# Fitting a helical minibinder to CutA, one substitution at a time

The surface this binder covers is a patch of helices and loops on the divalent-cation tolerance protein CutA from Comamonadaceae. Several alanines, a phenylalanine and a valine offer nonpolar contacts, with charged and polar side chains scattered among them. The binder, a 67-residue miniprotein, meets the patch mainly through its second and third helices.

Target sequence: MEDREQLEILTVTTAVGSRPDAEKLARAVIDARLAACVQLDAGLVSIYRWQGQVCEETEIRLTLKTIPEAEPALRTFLGAQHPYDVPQYTCWRAIASPDYAHWVRGEVVMPAGA

Starting binder sequence: SALERFSPEARERLEAGRARVRELLRGAPNGEESRRYLDGLYERLVEEADEEEAVRVVEAWERALAQ

A model of the two together, with the target as the first chain:
């Protein structure tokens, strides 16, 4: 039986202030098999209130493609490596095309007998 | 055990790496859930991955958590 959960991926987003930090974080997550893909988007402008002041920063968004099962480990890894004290971490489940979902799962969960 | 298919050097490295990762997770938020997931992935690496891949992944875990 095909299960909707097998076609689901988890998309996770975070942001950092520099390209070197973004690349370092992305490579660490990929090397650890905690995401199949990390997309980097530059030019993000974040406007927010912090400690009573309105701040504006240029950031780089990281969008990670992984599986729901890996979420706790991924959150722990990002917390350990992220340069911010209170990093953005948001995620959602998405239905992906079958081939893409299978590829994502295969890169994160080592296939048996491959 | 599944580690028997690896060289003695790789077995020692993998066992030390797993122990190090578990220690680093002991103080982490969500560390117990993370440990359970990584233990499952470790078992799969030992059963299915080649020796070099298994070591690289465990070392990546160590590096990521030690930062």
């Amino acid at each position: 039986m095909e299960d909707r959960e097998q076609l689901e991926i988890l998309t996770v987003t975070t942001a950092v202030g520099s390209r070197p930090d973004a690349e370092k974080l992305a490579r660490a997550v990929i090397d650890a098999r905690l995401a199949a893909c990390v997309q980097l988007d530059a030019g993000l402008v974040s406007i927010y209130r912090w400690q009573g002041q309105v701040c504006e920063e240029t950031e780089i968004r990281l969008t990670l493609k992984t599986i729901p099962e890996a979420e706790p480990a991924l959150r722990t890894f990002l917390g350990a490596q992220h340069p911010y004290d209170v990093p953005q971490y948001t995620c959602w489940r998405a239905i992906a095309s079958p081939d893409y979902a299978h590829w994502v799962r295969g890169e994160v969960v080592m296939p048996a007998g491959a | 055990s599944a580690l028997e298919r690896f060289s003695p050097e790789a077995r020692e490295r993998l066992e030390a790496g797993r122990a190090r990762v578990r220690e680093l997770l002991r103080g982490a938020p969500n560390g117990e859930e993370s440990r359970r997931y990584l233990d499952g992935l470790y078992e799969r690496l030992v059963e299915e991955a080649d020796e070099e891949e298994a070591v690289r992944v465990v070392e990546a875990w160590e590096r990521a958590l030690a930062q």

Every structure and binding change described here comes from computation, and none has been measured. Each candidate makes one substitution in the baseline, the best design so far, and is compared with it.

## Glu33Met

Binder Glu33, in helix 2, rests against target Pro72. What happens when methionine takes its place?

Predicted affinity decreases sharply. The candidate has no reliable placement on the target, so its contacts are unknown. Methionine keeps the length but drops the charge, which suggests that this position needs more than a nonpolar contact.

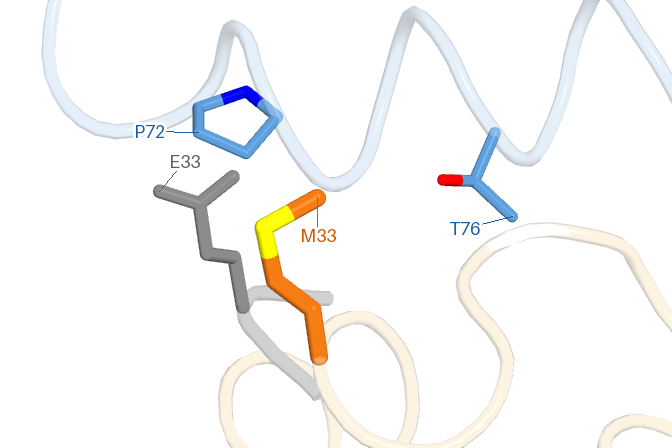
Glu33Met is shown with the old side chain in gray, the new one in orange, and target Pro72 and Thr76 in blue. Throughout, dashed lines are the polar contacts of just the one model drawn; the description keeps to bonds found in a majority of the models.

## Ala60Arg

In helix 3, binder Ala60 sits against target Asp31 and Ala32. How does a long, positively charged arginine fare here?

The substitution is predicted to destabilize the complex, and the binding geometry becomes uncertain. Arginine could in principle pair with the aspartate, but there may be too little room for it.

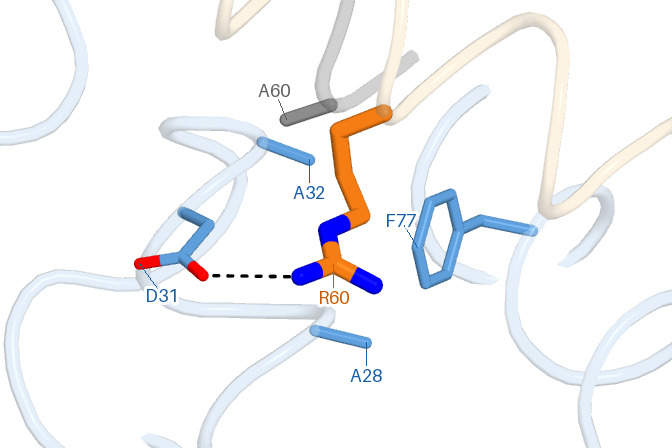
Ala60Arg appears beside target Ala28, Asp31, Ala32 and Phe77.

## Asn30His

Binder Asn30 lies in the loop before helix 2 and only grazes target Pro72, Arg75 and Thr76. What does a histidine ring do there?

Predicted affinity is essentially unchanged, and the baseline stays. Histidine leans against target Arg75, but this peripheral contact apparently adds little.

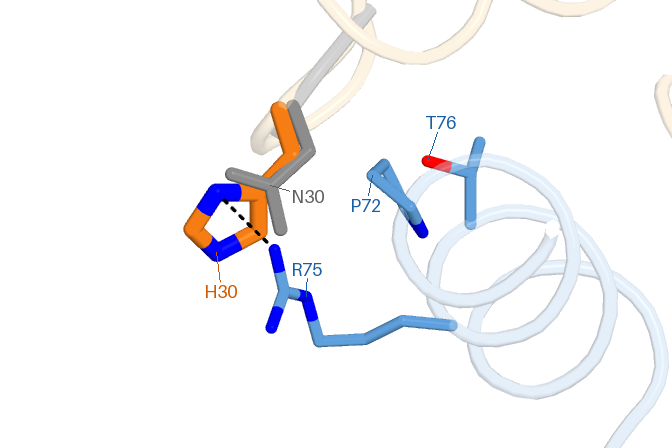
Asn30His is drawn with target Pro72, Arg75 and Thr76.

## Ser34Ile

Binder Ser34, in helix 2, touches target Ala73 and hydrogen bonds to Thr76 and the backbone of Pro72. What follows from trading it for isoleucine?

This candidate is expected to be a weaker binder, and it has no well-defined bound arrangement. Isoleucine both removes the hydroxyl and adds branched bulk, and this result alone cannot separate the two.

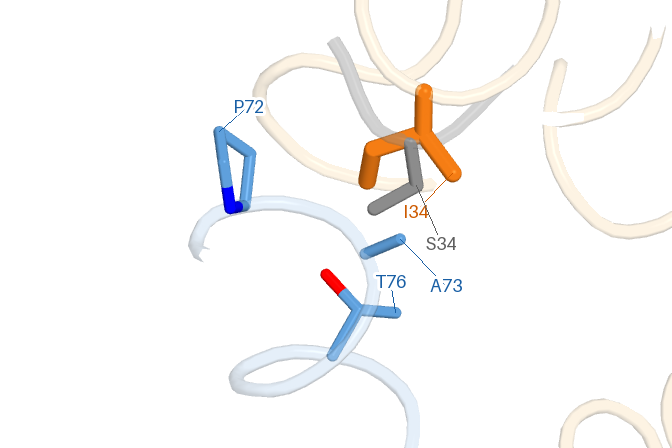
Ser34Ile is shown near target Pro72, Ala73 and Thr76.

## Leu65Val

Near the end of helix 3, binder Leu65 contacts target Phe77. How does the shorter valine compare?

It is expected to reduce affinity. The new contacts cannot be assigned with confidence, but valine may fall short of the aromatic ring, and it is generally less suited to a helix than leucine.

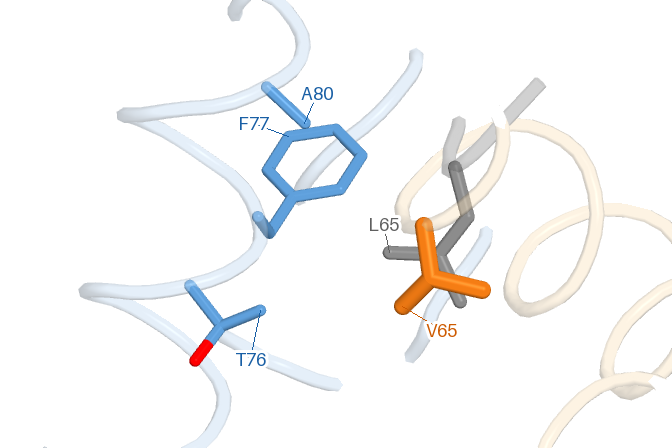
Leu65Val appears with target Thr76, Phe77 and Ala80.

## Asn30Lys

Binder Asn30 makes only glancing contact with target Pro72, Arg75 and Thr76. What if this loop residue becomes a positively charged lysine?

Predicted affinity stays about level, so the substitution is not kept. Like histidine, lysine lies against target Arg75. Its flexibility may let it hold the two positive charges apart.

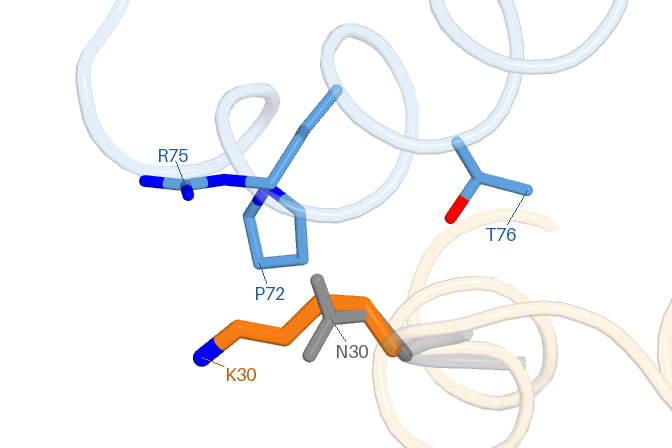
Asn30Lys is shown alongside target Pro72, Arg75 and Thr76.

## Ser34Ala

Binder Ser34 contacts target Ala73 and forms hydrogen bonds with Thr76 and the Pro72 backbone. What is the effect of alanine, which simply removes the hydroxyl?

The substitution is predicted to stabilize the complex, and this candidate becomes the baseline. Alanine keeps the contact with target Ala73. Both serine hydrogen bonds disappear, as does one from the backbone of binder Pro29 to target Thr76.

Those bonds may not have repaid the cost of taking a hydroxyl out of water, and alanine also favors helices. Since isoleucine lacks the hydroxyl too, its problem was probably size or shape.

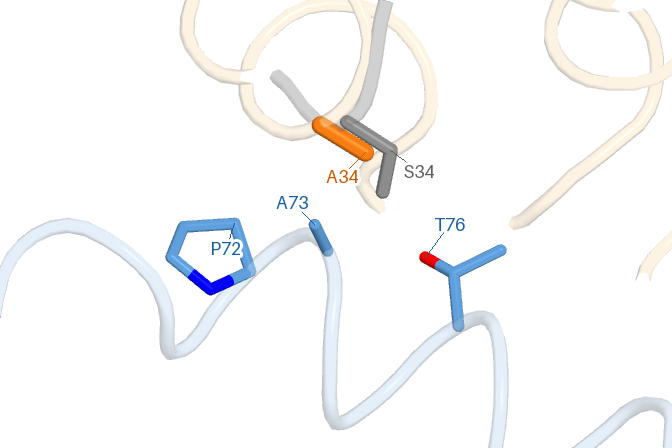
Ser34Ala is drawn beside target Pro72, Ala73 and Thr76.

## Ala60Trp

In the new baseline, binder Ala60 touches target Asp31. What does a broad tryptophan ring do in its place?

Predicted affinity decreases steeply, and no dependable bound structure emerges. Arginine and tryptophan differ in chemistry but are both large, so crowding is the likeliest shared explanation.

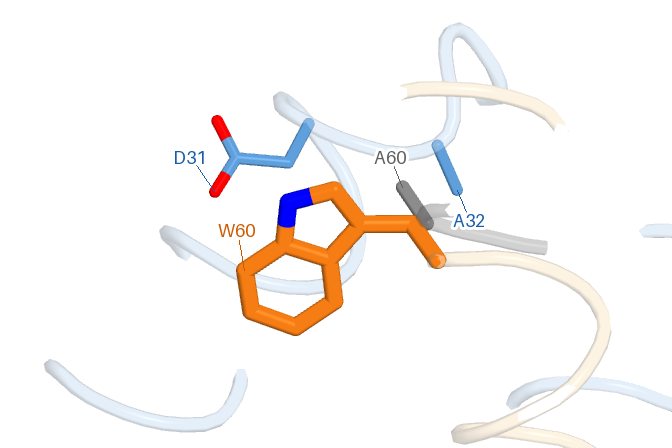
Ala60Trp appears next to target Asp31 and Ala32.

## Leu45Lys

Binder Leu45, late in helix 2, lies against target Met110. How does the complex respond to lysine here?

The change is predicted to destabilize it severely, leaving the binder's position unresolved. A charge probably sits poorly in this nonpolar contact, and it might also disturb packing between the binder's own helices.

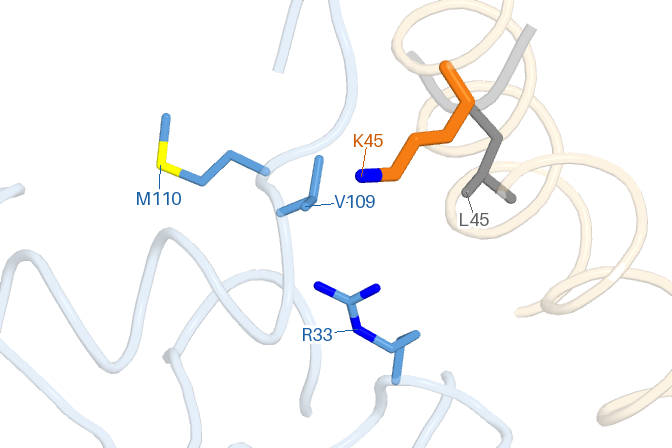
Leu45Lys is shown with target Arg33, Val109 and Met110.

## Glu53Lys

Binder Glu53, in helix 3, forms a salt bridge with target Arg33. What happens when lysine reverses its charge?

The candidate is expected to be a much weaker binder. Its interface is too uncertain to inspect, but the likely cause is that attraction to the target's arginine turns into repulsion.

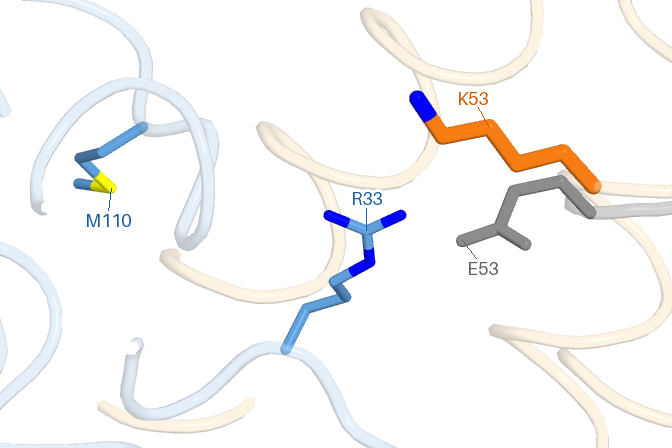
Glu53Lys is drawn near target Arg33 and Met110.

## Glu53Asp

Aspartate carries the same charge as glutamate on a shorter side chain. How does it perform in place of binder Glu53, the salt-bridge partner of target Arg33?

Predicted affinity hardly moves, and the baseline keeps glutamate. Aspartate loses the salt bridge and touches target Ala112 instead. Taken with the lysine result, this suggests that a compatible charge matters more than that particular bridge.

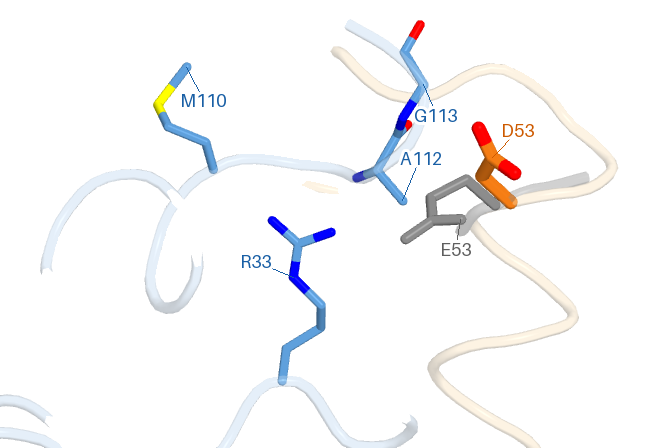
Glu53Asp appears with target Arg33, Met110, Ala112 and Gly113.

## Leu41Ala

Binder Leu41, in helix 2, presses against target Val109. What comes of trimming it to alanine?

The substitution is expected to enhance affinity, and it joins Ser34Ala in the baseline. Alanine still touches target Val109, while binder Tyr37 gains a hydrogen bond to that valine's backbone. Target Thr76 now contacts binder Ala34 and recovers its hydrogen bond with the backbone of binder Pro29. The smaller side chain plausibly lets helix 2 settle closer to the target.

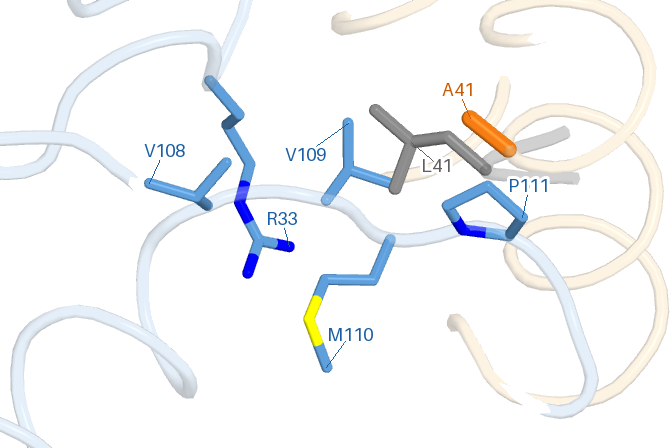
Leu41Ala is shown with target Arg33 and the stretch from Val108 to Pro111.

## Trp61Pro

Binder Trp61, within helix 3, contacts target Ala32 and Phe77 and hydrogen bonds to the Ala32 backbone. What does proline do at this position?

Predicted affinity decreases greatly, with no trustworthy placement for the binder. Proline removes the ring and its hydrogen-bond donor, and it tends to kink a helix from within. Lost contacts, a distorted helix or both could be responsible.

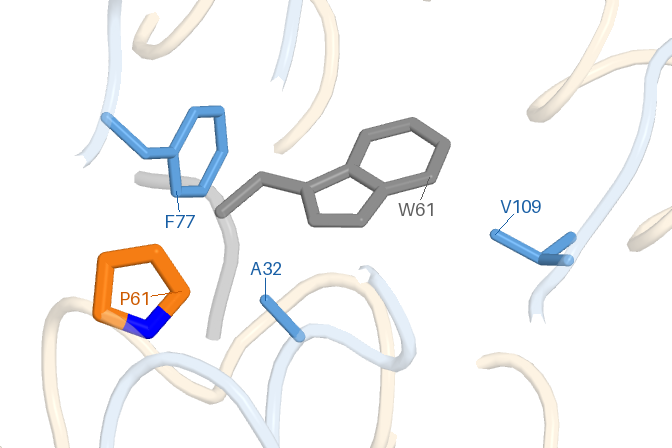
Trp61Pro is laid onto the earlier design's pose, with target Ala32, Phe77 and Val109.

## Ala54Pro

Binder Ala54 sits early in helix 3 and has no consistent contact with the target. How does proline fare here?

Predicted affinity increases, so the baseline now carries Ser34Ala/Leu41Ala/Ala54Pro. Proline makes no lasting target contact either, but binder Tyr37 and Trp61 both gain packing against target Val109, while binder Ala60 loses its contact with target Ala32.

The effect appears to be indirect. Proline is often tolerated near the start of a helix, where its rigidity might adjust how the helices present their side chains.

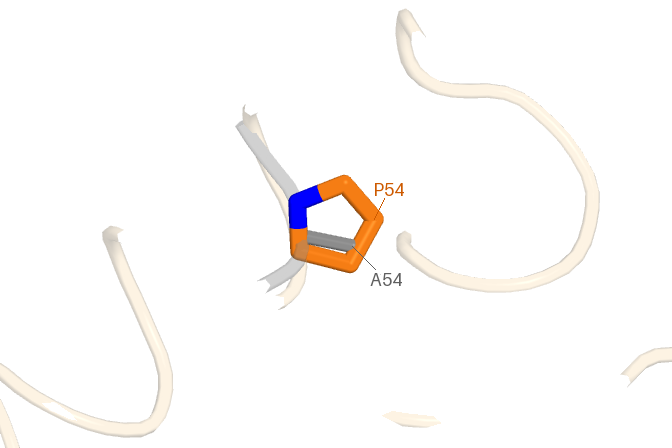
Ala54Pro is shown with no target residue close enough to be drawn.

## Ala64Gln

Binder Ala64, in helix 3, nestles against target Phe77 and Gln81, and its backbone hydrogen bonds to Gln81. What changes with a longer, polar glutamine?

The substitution is predicted to destabilize the complex strongly. Glutamine keeps those contacts and adds a hydrogen bond to the target's Phe77 backbone. Binder Arg44 also gains a hydrogen bond to the backbone of target Met110, and binder Ala60 regains target Ala32.

However, binder Ala34 loses its packing with target Thr76, and binder Tyr37 and Trp61 lose theirs with target Val109. The extra bulk may shift the binder at a cost that the new bonds cannot cover.

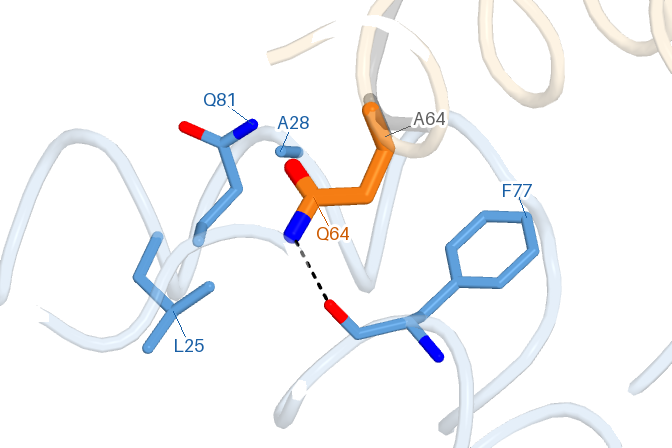
Ala64Gln is drawn among target Leu25, Ala28, Phe77 and Gln81.

## Tyr37Val

From helix 2, binder Tyr37 reaches target Glu69, Ala70, Val109 and Pro111, and hydrogen bonds to the Val109 backbone. What if it becomes a compact valine?

This is expected to reduce affinity substantially. Valine touches target Ala73 in place of all those partners. Binder Arg44 loses target Pro111 and binder Trp61 loses target Val109, although binder Asn30 gains a hydrogen bond to target Arg75. Tyrosine seems to tie a target helix and loop together across a gap that valine cannot span.

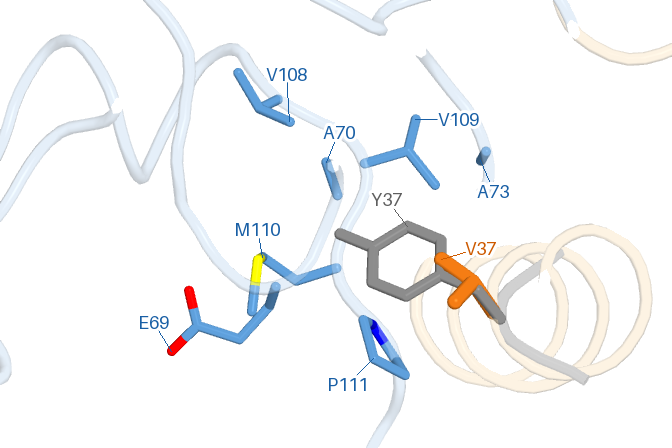
Tyr37Val appears with target Glu69, Ala70, Ala73 and Val108 through Pro111.

## Glu33Val

Binder Glu33 still lies against target Pro72. How does a short, branched valine behave there?

The candidate is expected to be a far weaker binder, and its bound orientation is unclear. Methionine and valine have different shapes but similar outcomes, pointing to lost charge or polarity. Attraction to nearby target Arg75 is conceivable, but the modelled contacts show no such salt bridge.

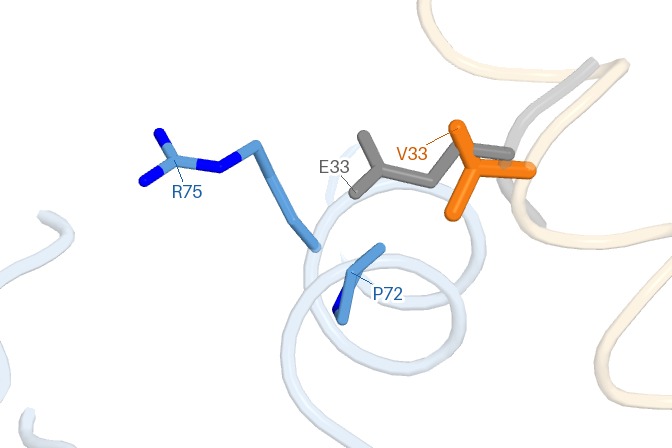
Glu33Val is shown beside target Pro72 and Arg75.

## Arg44Ile

Binder Arg44, in helix 2, runs along target Pro111 and Ala112. What results from a nonpolar isoleucine against this loop?

Predicted affinity decreases. Isoleucine contacts target Val109 and Pro111, and binder Ala60 regains target Ala32. Meanwhile, binder Ala34 parts from target Thr76, and binder Tyr37 and Trp61 lose their packing with target Val109. The same losses accompany Ala64Gln, suggesting a similar, less favorable seating.

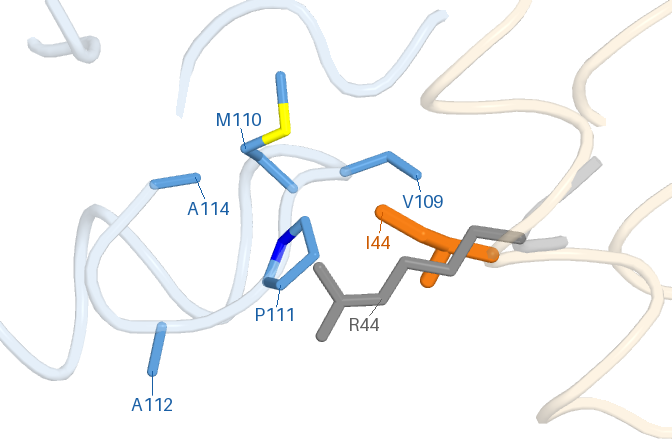
Arg44Ile is drawn with target Val109, Met110, Pro111 and Ala112.

## Asn30Thr

In this baseline, binder Asn30 just brushes target Arg75 and Thr76. What does threonine, with its branched side chain and hydroxyl, bring to the loop?

It is expected to reduce affinity by a wide margin. Threonine lies against target Arg75 and hydrogen bonds to Thr76 through both backbone and side chain. Binder Val57 gains contact with target Ala32, and binder Trp61 with target Leu34 and Ala73. In exchange, binder Leu38 loses target Ala73, and binder Arg44 loses target Pro111 and Ala112.

These contacts do not clearly explain so large a drop. Histidine and lysine were tolerated in an earlier baseline, so threonine's branching next to the backbone may be reshaping the loop and tilting the binder.

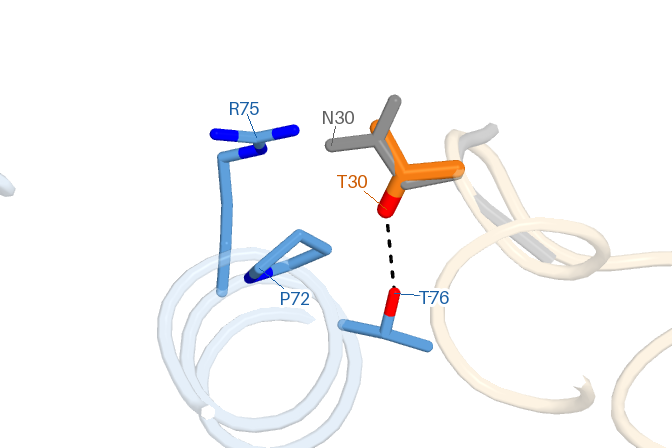
Asn30Thr appears near target Pro72, Arg75 and Thr76.

## The resulting design: Ser34Ala/Leu41Ala/Ala54Pro

The best design overall carries Ser34Ala/Leu41Ala/Ala54Pro. It is expected to be a much stronger binder than the starting design, and its interface is predicted with confidence.

Final binder sequence: SALERFSPEARERLEAGRARVRELLRGAPNGEEARRYLDGAYERLVEEADEEEPVRVVEAWERALAQ

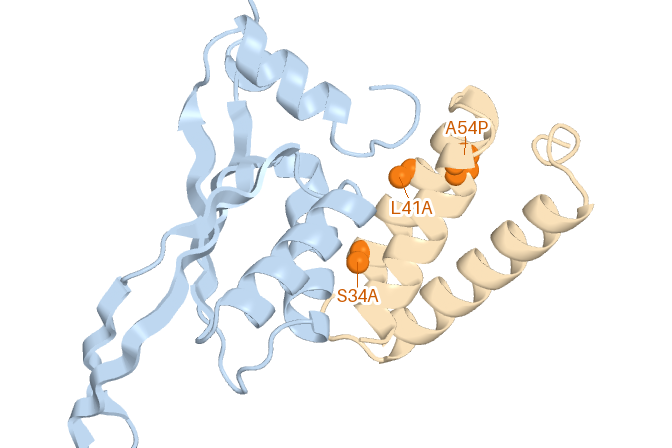
The whole final complex shows the target in pale blue and the binder in pale orange, with side chains that differ from the start as orange spheres.

## What CutA wants from a binder

The predictions favor a close fit around two aromatic binder residues. Tyr37 spans from target Glu69 and Ala70 to Val109 and Pro111, while Trp61 links target Ala32 with Val109. Each also hydrogen bonds to the target's backbone. The evidence for tryptophan is less direct, because its only replacement is a proline that may disrupt the helix.

Around these residues, small side chains are favored, with alanine at binder positions 34, 41, 60 and 64. Leucine is preferred over the alternatives tried at binder positions 45 and 65, where it meets target Val109 and Phe77 respectively. Proline at binder position 54 appears to help from outside the interface.

Among the binder's charged residues, the predictions favor glutamate at 33, arginine at 44, and either acidic residue at 53 near target Arg33. Binder position 30 accepts histidine or lysine in the starting design without gain.

The changes to avoid in the binder are added bulk at 34, 60 or 64, nonpolar replacements at 33 or 44, lysine at 45 or 53, valine at 37 or 65, proline at 61 and threonine at 30. Extra hydrogen bonds are a poor guide on this surface, where predicted affinity seems to depend more on how well both helices sit against the target together.